The target is an ASCH domain-containing protein, and the binder is a helical miniprotein of 63 residues.

Target sequence: MNQKELIPNPEDRIMCVKVGKVKRENLYEMTRKYWKVDIIRARRATHVLAIVNGIVEEVYNPVDWKYTEDPKHIGRCEFLGVEDEHTTYIGKDVSAFYGKSQNPVKYINM

Starting binder: QDRFERVLKAIPSKPEEKKERIYKRFIDFFPSPEALEERLKKYKDDFSEEAKEILEAFKELKQ

Predicted starting complex, target first:
Amino acid sequence: MNQKELIPNPEDRIMCVKVGKVKRENLYEMTRKYWKVDIIRARRATHVLAIVNGIVEEVYNPVDWKYTEDPKHIGRCEFLGVEDEHTTYIGKDVSAFYGKSQNPVKYINM
Amino acid sequence: QDRFERVLKAIPSKPEEKKERIYKRFIDFFPSPEALEERLKKYKDDFSEEAKEILEAFKELKQ
Repeated sequence: MNQKELIPNPEDRIMCVKVGKVKRENLYEMTRKYWKVDIIRARRATHVLAIVNGIVEEVYNPVDWKYTEDPKHIGRCEFLGVEDEHTTYIGKDVSAFYGKSQNPVKYINM
Repeated sequence: QDRFERVLKAIPSKPEEKKERIYKRFIDFFPSPEALEERLKKYKDDFSEEAKEILEAFKELKQ
């Protein structure tokens, strides 16, 4: 099935993160950590989009961020969040927003 | 301000299974019950019952 391109609401501050192909039950844990990002900027996000193969698999509303304490991930960040129950973004294609970028993190409206 | 308040206010409307999942996420994120309690006190007026449930669950798990 062809997937429609993401059309972001202008009020949403979106952080897209590329996660690998994972089973659904692990998606939150794979999405919430361990990102090399500016924590001040990350805290502005209203939506974190879990991206698998260019498609939005889930949308989280982050409510807190911290630096990861595990020494194997020094300088990386993680969030506490919940699924966005009102989202229309699940199933949308974000490939155009990434373009040729190799960065797994992409910001929209922020 | 802080999206923490939005999540806490939404908890009562969720099915019990989803509430338990959210509680576990809070417990996993904070290093101690005291750290979670400090965070929750910013919003305790509207969340006191939820705060007690989360804190009690956290204390039980850390014993």

The site centres on target strands carrying the hydrophobic Val63, Leu80 and Val82, with the acidic Asp64, Glu83 and Glu85 nearby. Each candidate makes changes to the reference, the best binder so far. All structures and outcomes are computed predictions about the interface, with nothing measured.

What happens when the binder's first helix takes arginine 6 to glutamate?

Result: The prediction is about level, and the starting design remains the reference. Arg6 only grazes target Asn61, and Glu6 has no lasting contact, suggesting that little depends on this side chain.

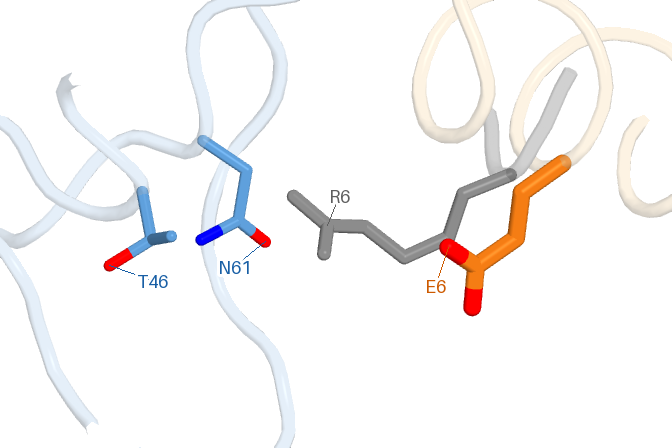
Arginine 6 to glutamate near target Thr46 and Asn61, with the old side chain gray, the new one orange and target residues blue. These views use one predicted model apiece and draw its polar contacts as dashes; the discussion ignores those that don't recur across predictions.

How does the binder fare with arginine 6 to methionine, arginine 25 to glutamate and phenylalanine 26 to methionine?

Result: The modelled interaction gets much weaker. In the second helix, Glu25 still rests against target Tyr28 but loses arginine's salt bridge to Glu83 and hydrogen bond to the Gly81 backbone. Binder Arg21 picks up Glu83, while Ile22 leaves target Val82. Met26 keeps target Leu80 and Met6 has no steady partner, so the charge reversal is a likely, though unisolated, cause.

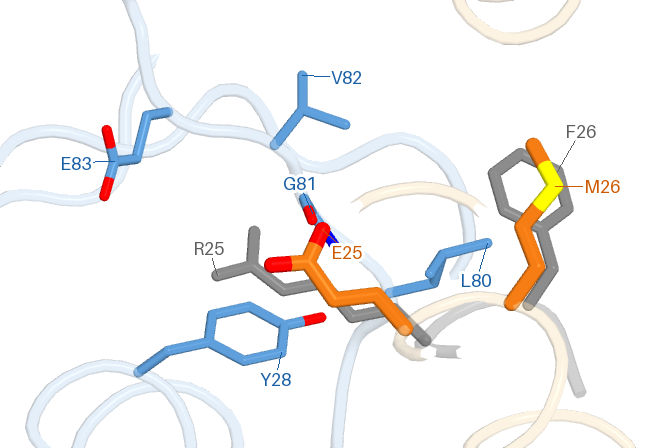
Arginine 25 to glutamate and phenylalanine 26 to methionine, with target Tyr28, Leu80 and Glu83.

What about aspartate 2 to valine, arginine 3 to glutamate and phenylalanine 29 to aspartate?

Result: This candidate comes out far behind in the prediction. Binder Phe29 lies across target Asp64, Trp65, Lys66, Glu78, Phe79 and Leu80. Aspartate forms salt bridges with target Arg32 and Lys66, but surrenders most of that packing and brings negative charge near Asp64 and Glu78. Glu3 also loses arginine's hydrogen bonds to the target backbone, while position 2 stays out of contact.

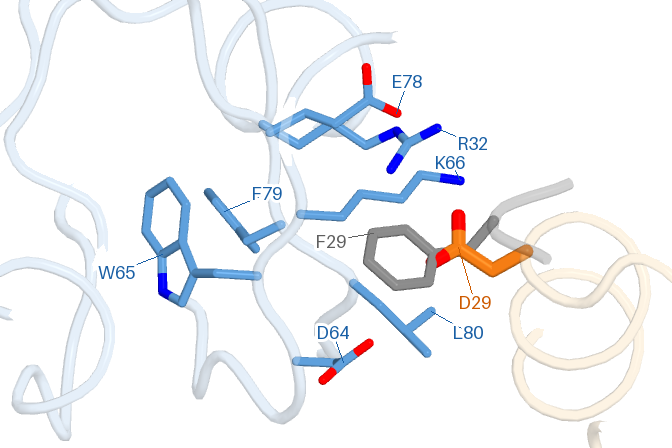
Phenylalanine 29 to aspartate among target Arg32, Asp64, Lys66 and Glu78.

Where do valine 7 to tyrosine and arginine 39 to glutamate lead?

Result: The modelled interface deteriorates. Tyr7 touches target Val63 and Val82, as valine does. In the binder's third helix, Glu39 replaces a salt bridge to target Asp64 with neighbouring like charges, a plausible source of the loss.

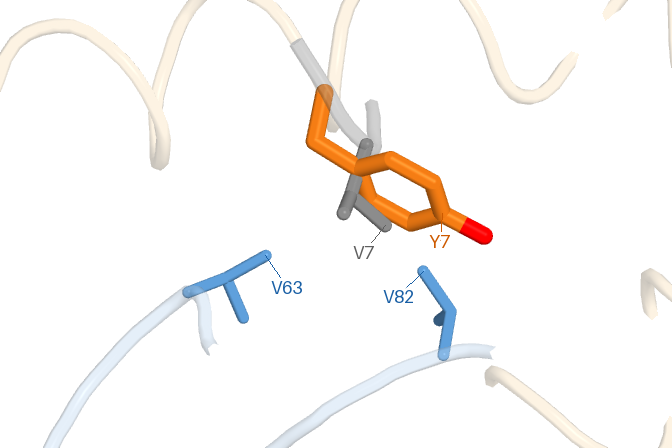
Valine 7 to tyrosine beside target Val63 and Val82.

What follows from phenylalanine 26 to leucine and phenylalanine 29 to leucine?

Result: The candidate underperforms badly in silico and cannot be placed reliably on the target. Leucine is hydrophobic but lacks a broad, flat ring, which one or both positions may need around target Leu80.

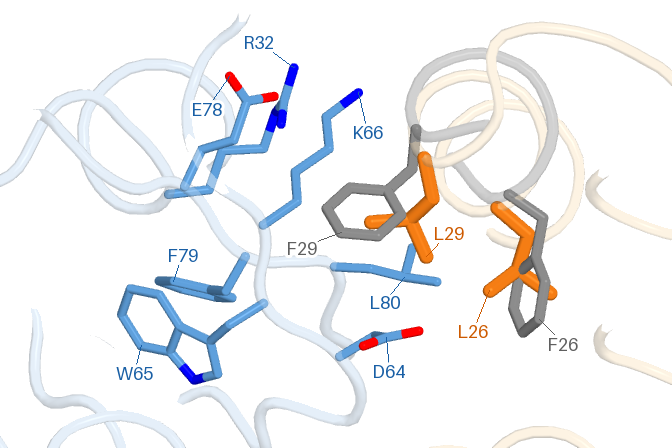
Phenylalanines 26 and 29 to leucine, overlaid on the reference pose near target Trp65, Phe79 and Leu80.

And if the changes are arginine 6 to isoleucine and phenylalanine 29 to tyrosine?

Result: The modelled interaction holds about steady, and the reference stays. Tyr29 preserves most of the ring's packing and adds hydrogen bonds to target Asp64 and the Trp65 and Lys66 backbone, while Ile6 makes no steady contact. Those bonds may merely repay the cost of taking a hydroxyl out of water.

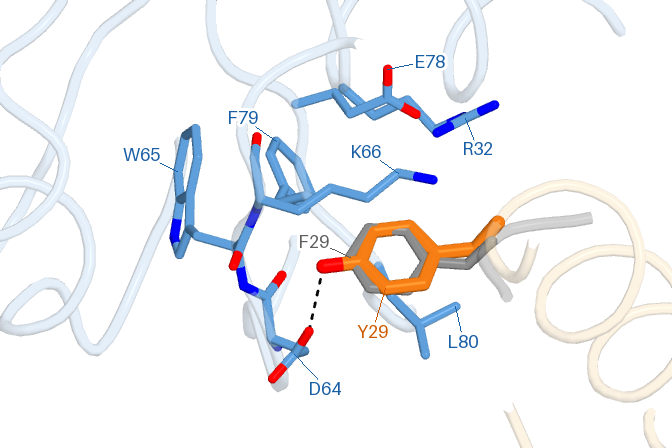
Phenylalanine 29 to tyrosine with target Asp64, Trp65 and Lys66.

How do arginine 3 to histidine, arginine 25 to isoleucine and aspartate 28 to glycine compare?

Result: They fall far behind in the prediction, with no dependable pose from which to read contacts. Isoleucine cannot reproduce Arg25's salt bridge to target Glu83, and glycine can loosen a helix, but no change is isolated.

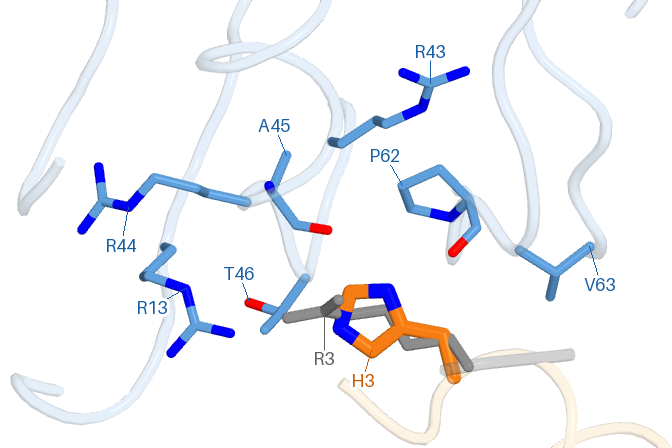
Arginine 3 to histidine near target Arg13, Arg43 and Ala45.

What does arginine 3 to asparagine do alone?

Result: The modelled interaction gets stronger, and this candidate becomes the reference. Binder Arg3 hydrogen-bonds to the target backbone at Arg43 and Ala45, but sits near the target's positive Arg13. Neutral Asn3 bonds to the Thr46 and Pro62 backbone instead and still touches Val63, probably preserving an anchor without the repulsion. Binder Arg6 also gains a hydrogen bond to target Asn61.

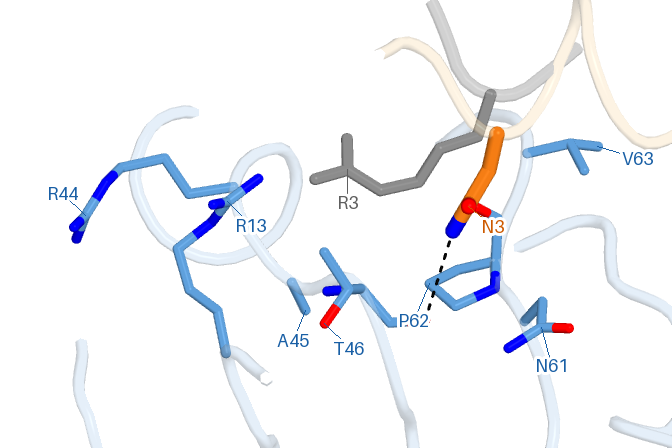
Arginine 3 to asparagine with target Arg13, Thr46, Pro62 and Val63.

Does isoleucine 54 to leucine make a difference?

Result: The prediction hardly moves, and the change is not kept. Neither side chain, in the binder's fourth helix, steadily touches the target.

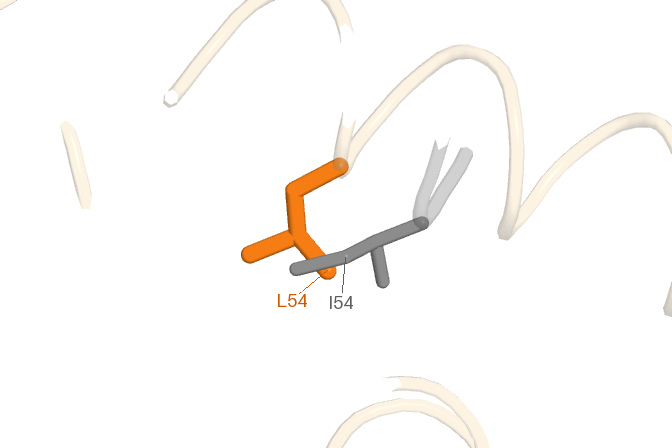
Isoleucine 54 to leucine, with no target residue near enough to draw.

What comes of phenylalanine 29 to proline with arginine 39 to histidine?

Result: The pair underperforms heavily in silico, leaving the binder's placement uncertain. Proline lacks both the aromatic ring and a backbone amide hydrogen, while the shorter, mostly neutral histidine is probably a poor partner for target Asp64.

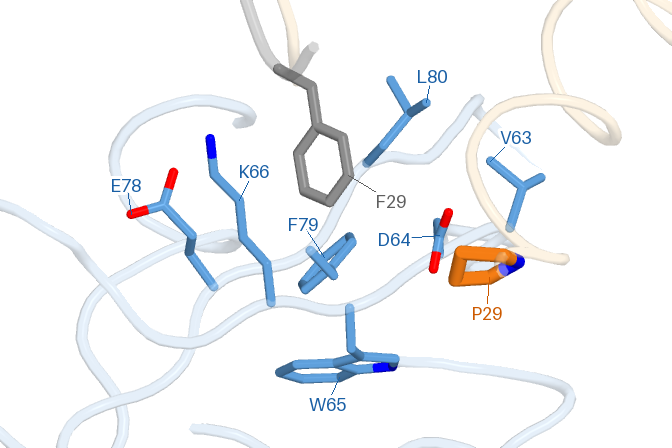
Phenylalanine 29 to proline, superimposed on the reference pose near target Asp64, Lys66 and Leu80.

How does the model respond to lysine 18 to methionine, arginine 25 to tyrosine and aspartate 28 to proline?

Result: The modelled interface deteriorates sharply. Met18 loses a salt bridge to target Glu85, and Tyr25 loses one to Glu83 despite lying against target Tyr28, Gly81 and Val82. Binder Lys24 reaches Glu83 instead. Pro28 gains a backbone hydrogen bond with target Arg32 but may strain the second helix.

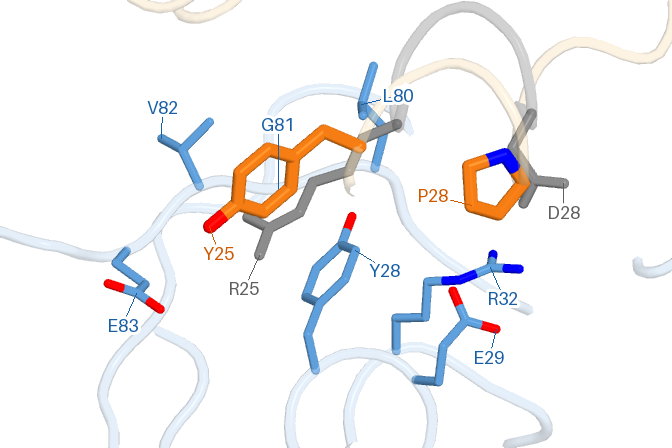
Arginine 25 to tyrosine and aspartate 28 to proline near target Tyr28, Arg32 and Glu83.

What is the effect of aspartate 2 to threonine, valine 7 to phenylalanine and lysine 59 to arginine?

Result: The candidate comes out ahead in the prediction, and all three changes enter the reference. Only Phe7 steadily touches the target, perhaps covering Val63 and Val82 more fully than valine, though its share is not isolated. Binder Asn3 now bonds to the target backbone at Arg43 and Ala45, and binder Phe4 meets Asp64. The links from binder Arg6 to Asn61 and binder Lys14 to Glu85 lapse.

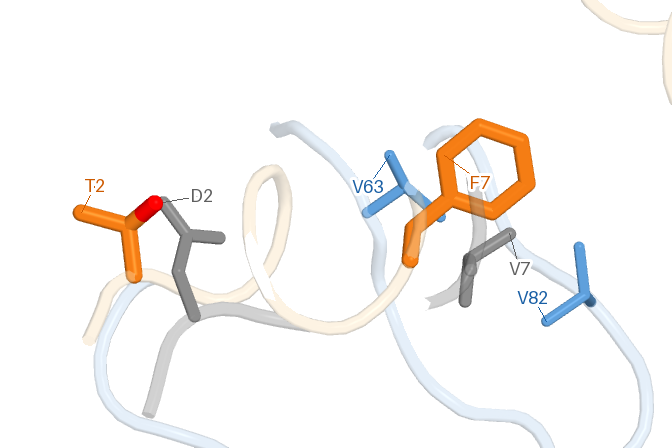
Valine 7 to phenylalanine and aspartate 2 to threonine, with target Val63 and Val82.

Where do asparagine 3 to arginine, phenylalanine 7 to alanine and aspartate 28 to serine leave the design?

Result: The modelled interaction gets weaker. Arg3 again approaches target Arg13, and the small Ala7 keeps Val63 but loses Val82, as does binder Ile22. Ser28 removes a like-charge pairing with target Glu29, but any relief appears outweighed.

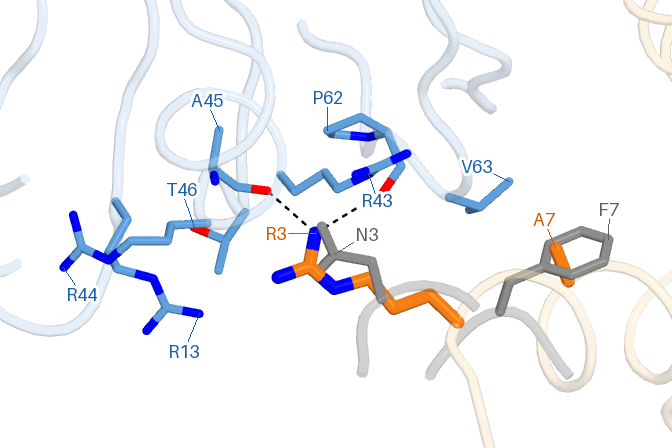
Asparagine 3 to arginine and phenylalanine 7 to alanine near target Arg13 and Val63.

What if the binder takes lysine 14 to isoleucine, isoleucine 22 to methionine and arginine 39 to phenylalanine?

Result: It lands far behind in the prediction, and no trustworthy arrangement emerges. Phenylalanine cannot form Arg39's salt bridge to target Asp64, although altering binder Ile22, which leans on Val82, could also matter.

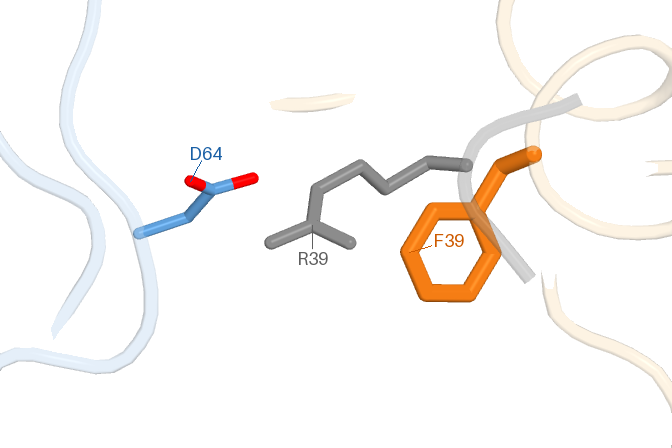
Arginine 39 to phenylalanine, laid onto the reference pose beside target Asp64.

How does phenylalanine 7 to tryptophan perform?

Result: The modelled interaction becomes much weaker. Trp7 retains target Val63 and Val82 and reaches Asn61, but binder Asn3 loses its bond to the Arg43 backbone. The larger ring may be nudging the first helix out of position.

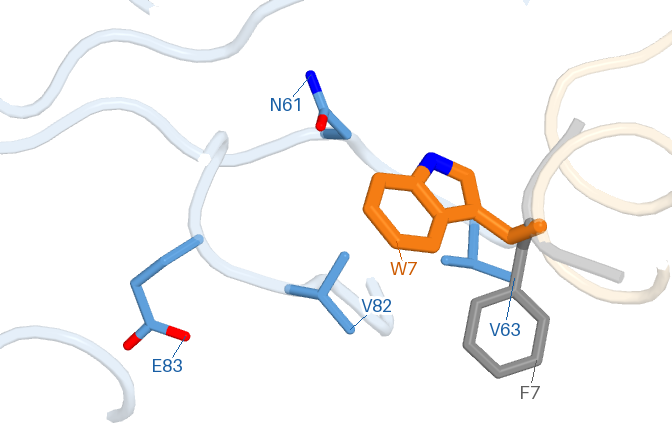
Phenylalanine 7 to tryptophan with target Asn61, Val63 and Val82.

What happens with threonine 2 to aspartate, asparagine 3 to arginine and phenylalanine 7 to valine?

Result: This candidate underperforms by a wide margin in silico. Arg3 is back beside target Arg13, Val7 offers the target valines less surface, and binder Phe4 leaves Asp64. Only Arg59 distinguishes this sequence from the start, so that residue alone seems unable to sustain the gains.

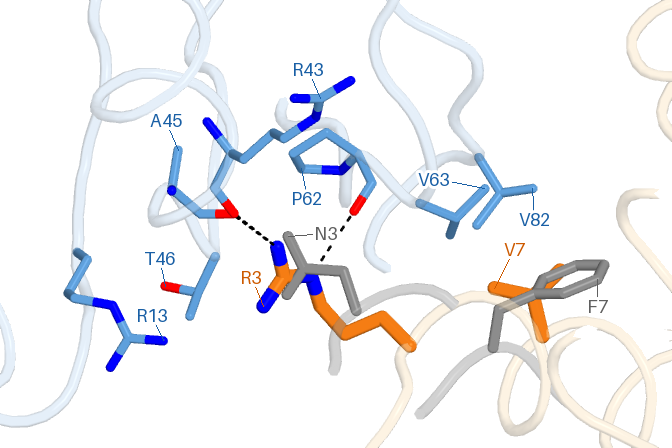
Asparagine 3 to arginine and phenylalanine 7 to valine near target Arg13, Val63 and Val82.

What about phenylalanine 7 to valine, phenylalanine 26 to valine and aspartate 28 to tryptophan?

Result: The modelled interface deteriorates greatly. Both valines keep their target partners, presumably with thinner coverage, and Trp28 only brushes target Arg32. Binder Asn3 also loses its hydrogen bonds to the Arg43 and Ala45 backbone.

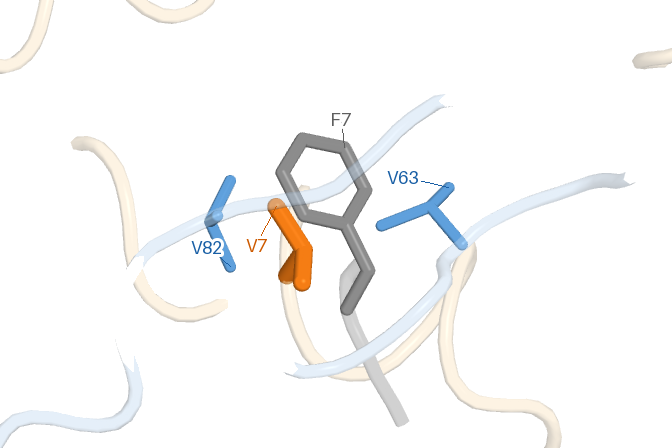
Phenylalanine 7 to valine beside target Val63 and Val82.

How do alanine 10 to lysine and aspartate 46 to lysine fare?

Result: The candidate outperforms the reference in silico and replaces it. These positions, in the binder's first and third helices, have no steady target partner before or after, so contacts do not explain the gain. Added positive charge may suit the acidic site at a distance.

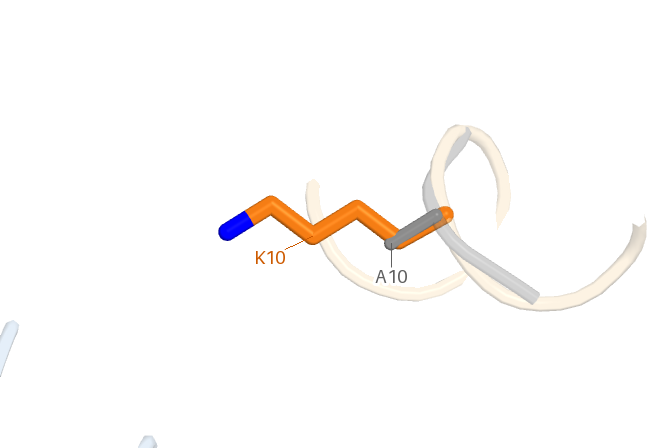
Alanine 10 to lysine, with no target residue close enough to show.

This is the best design overall, far ahead of the start in the prediction. It carries forward Thr2, Asn3, Phe7, Lys10, Lys46 and Arg59.

Final binder: QTNFERFLKKIPSKPEEKKERIYKRFIDFFPSPEALEERLKKYKDKFSEEAKEILEAFRELKQ

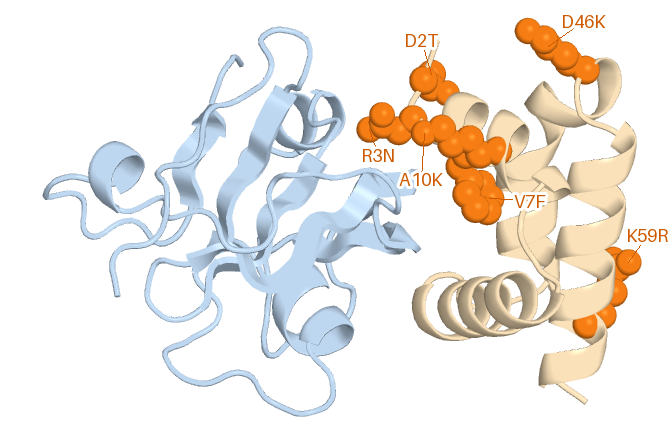
The final complex, with the target pale blue, the binder pale orange and side chains that differ from the start as orange spheres.

The predictions favor a binder that lays aromatic rings over the target's strands: Phe7 on Val63 and Val82, Phe26 on Leu80, and phenylalanine or tyrosine at position 29 beside Lys66 and Phe79. Binder Phe4 and Ile22 extend this hydrophobic patch. At binder position 3, they favor neutral asparagine, which bonds to the target backbone without bringing positive charge near Arg13. Around the patch, they favor positive partners for the target's acids: Arg39 for Asp64, Arg25 and Arg21 for Glu83, and Lys14 and Lys18 for Glu85.

Single changes argue against arginine at binder position 3 and tryptophan at 7. Combined changes suggest, less directly, avoiding smaller side chains at 7, 26 and 29, the loss of arginine at 25 or 39, and proline or glycine in the second helix.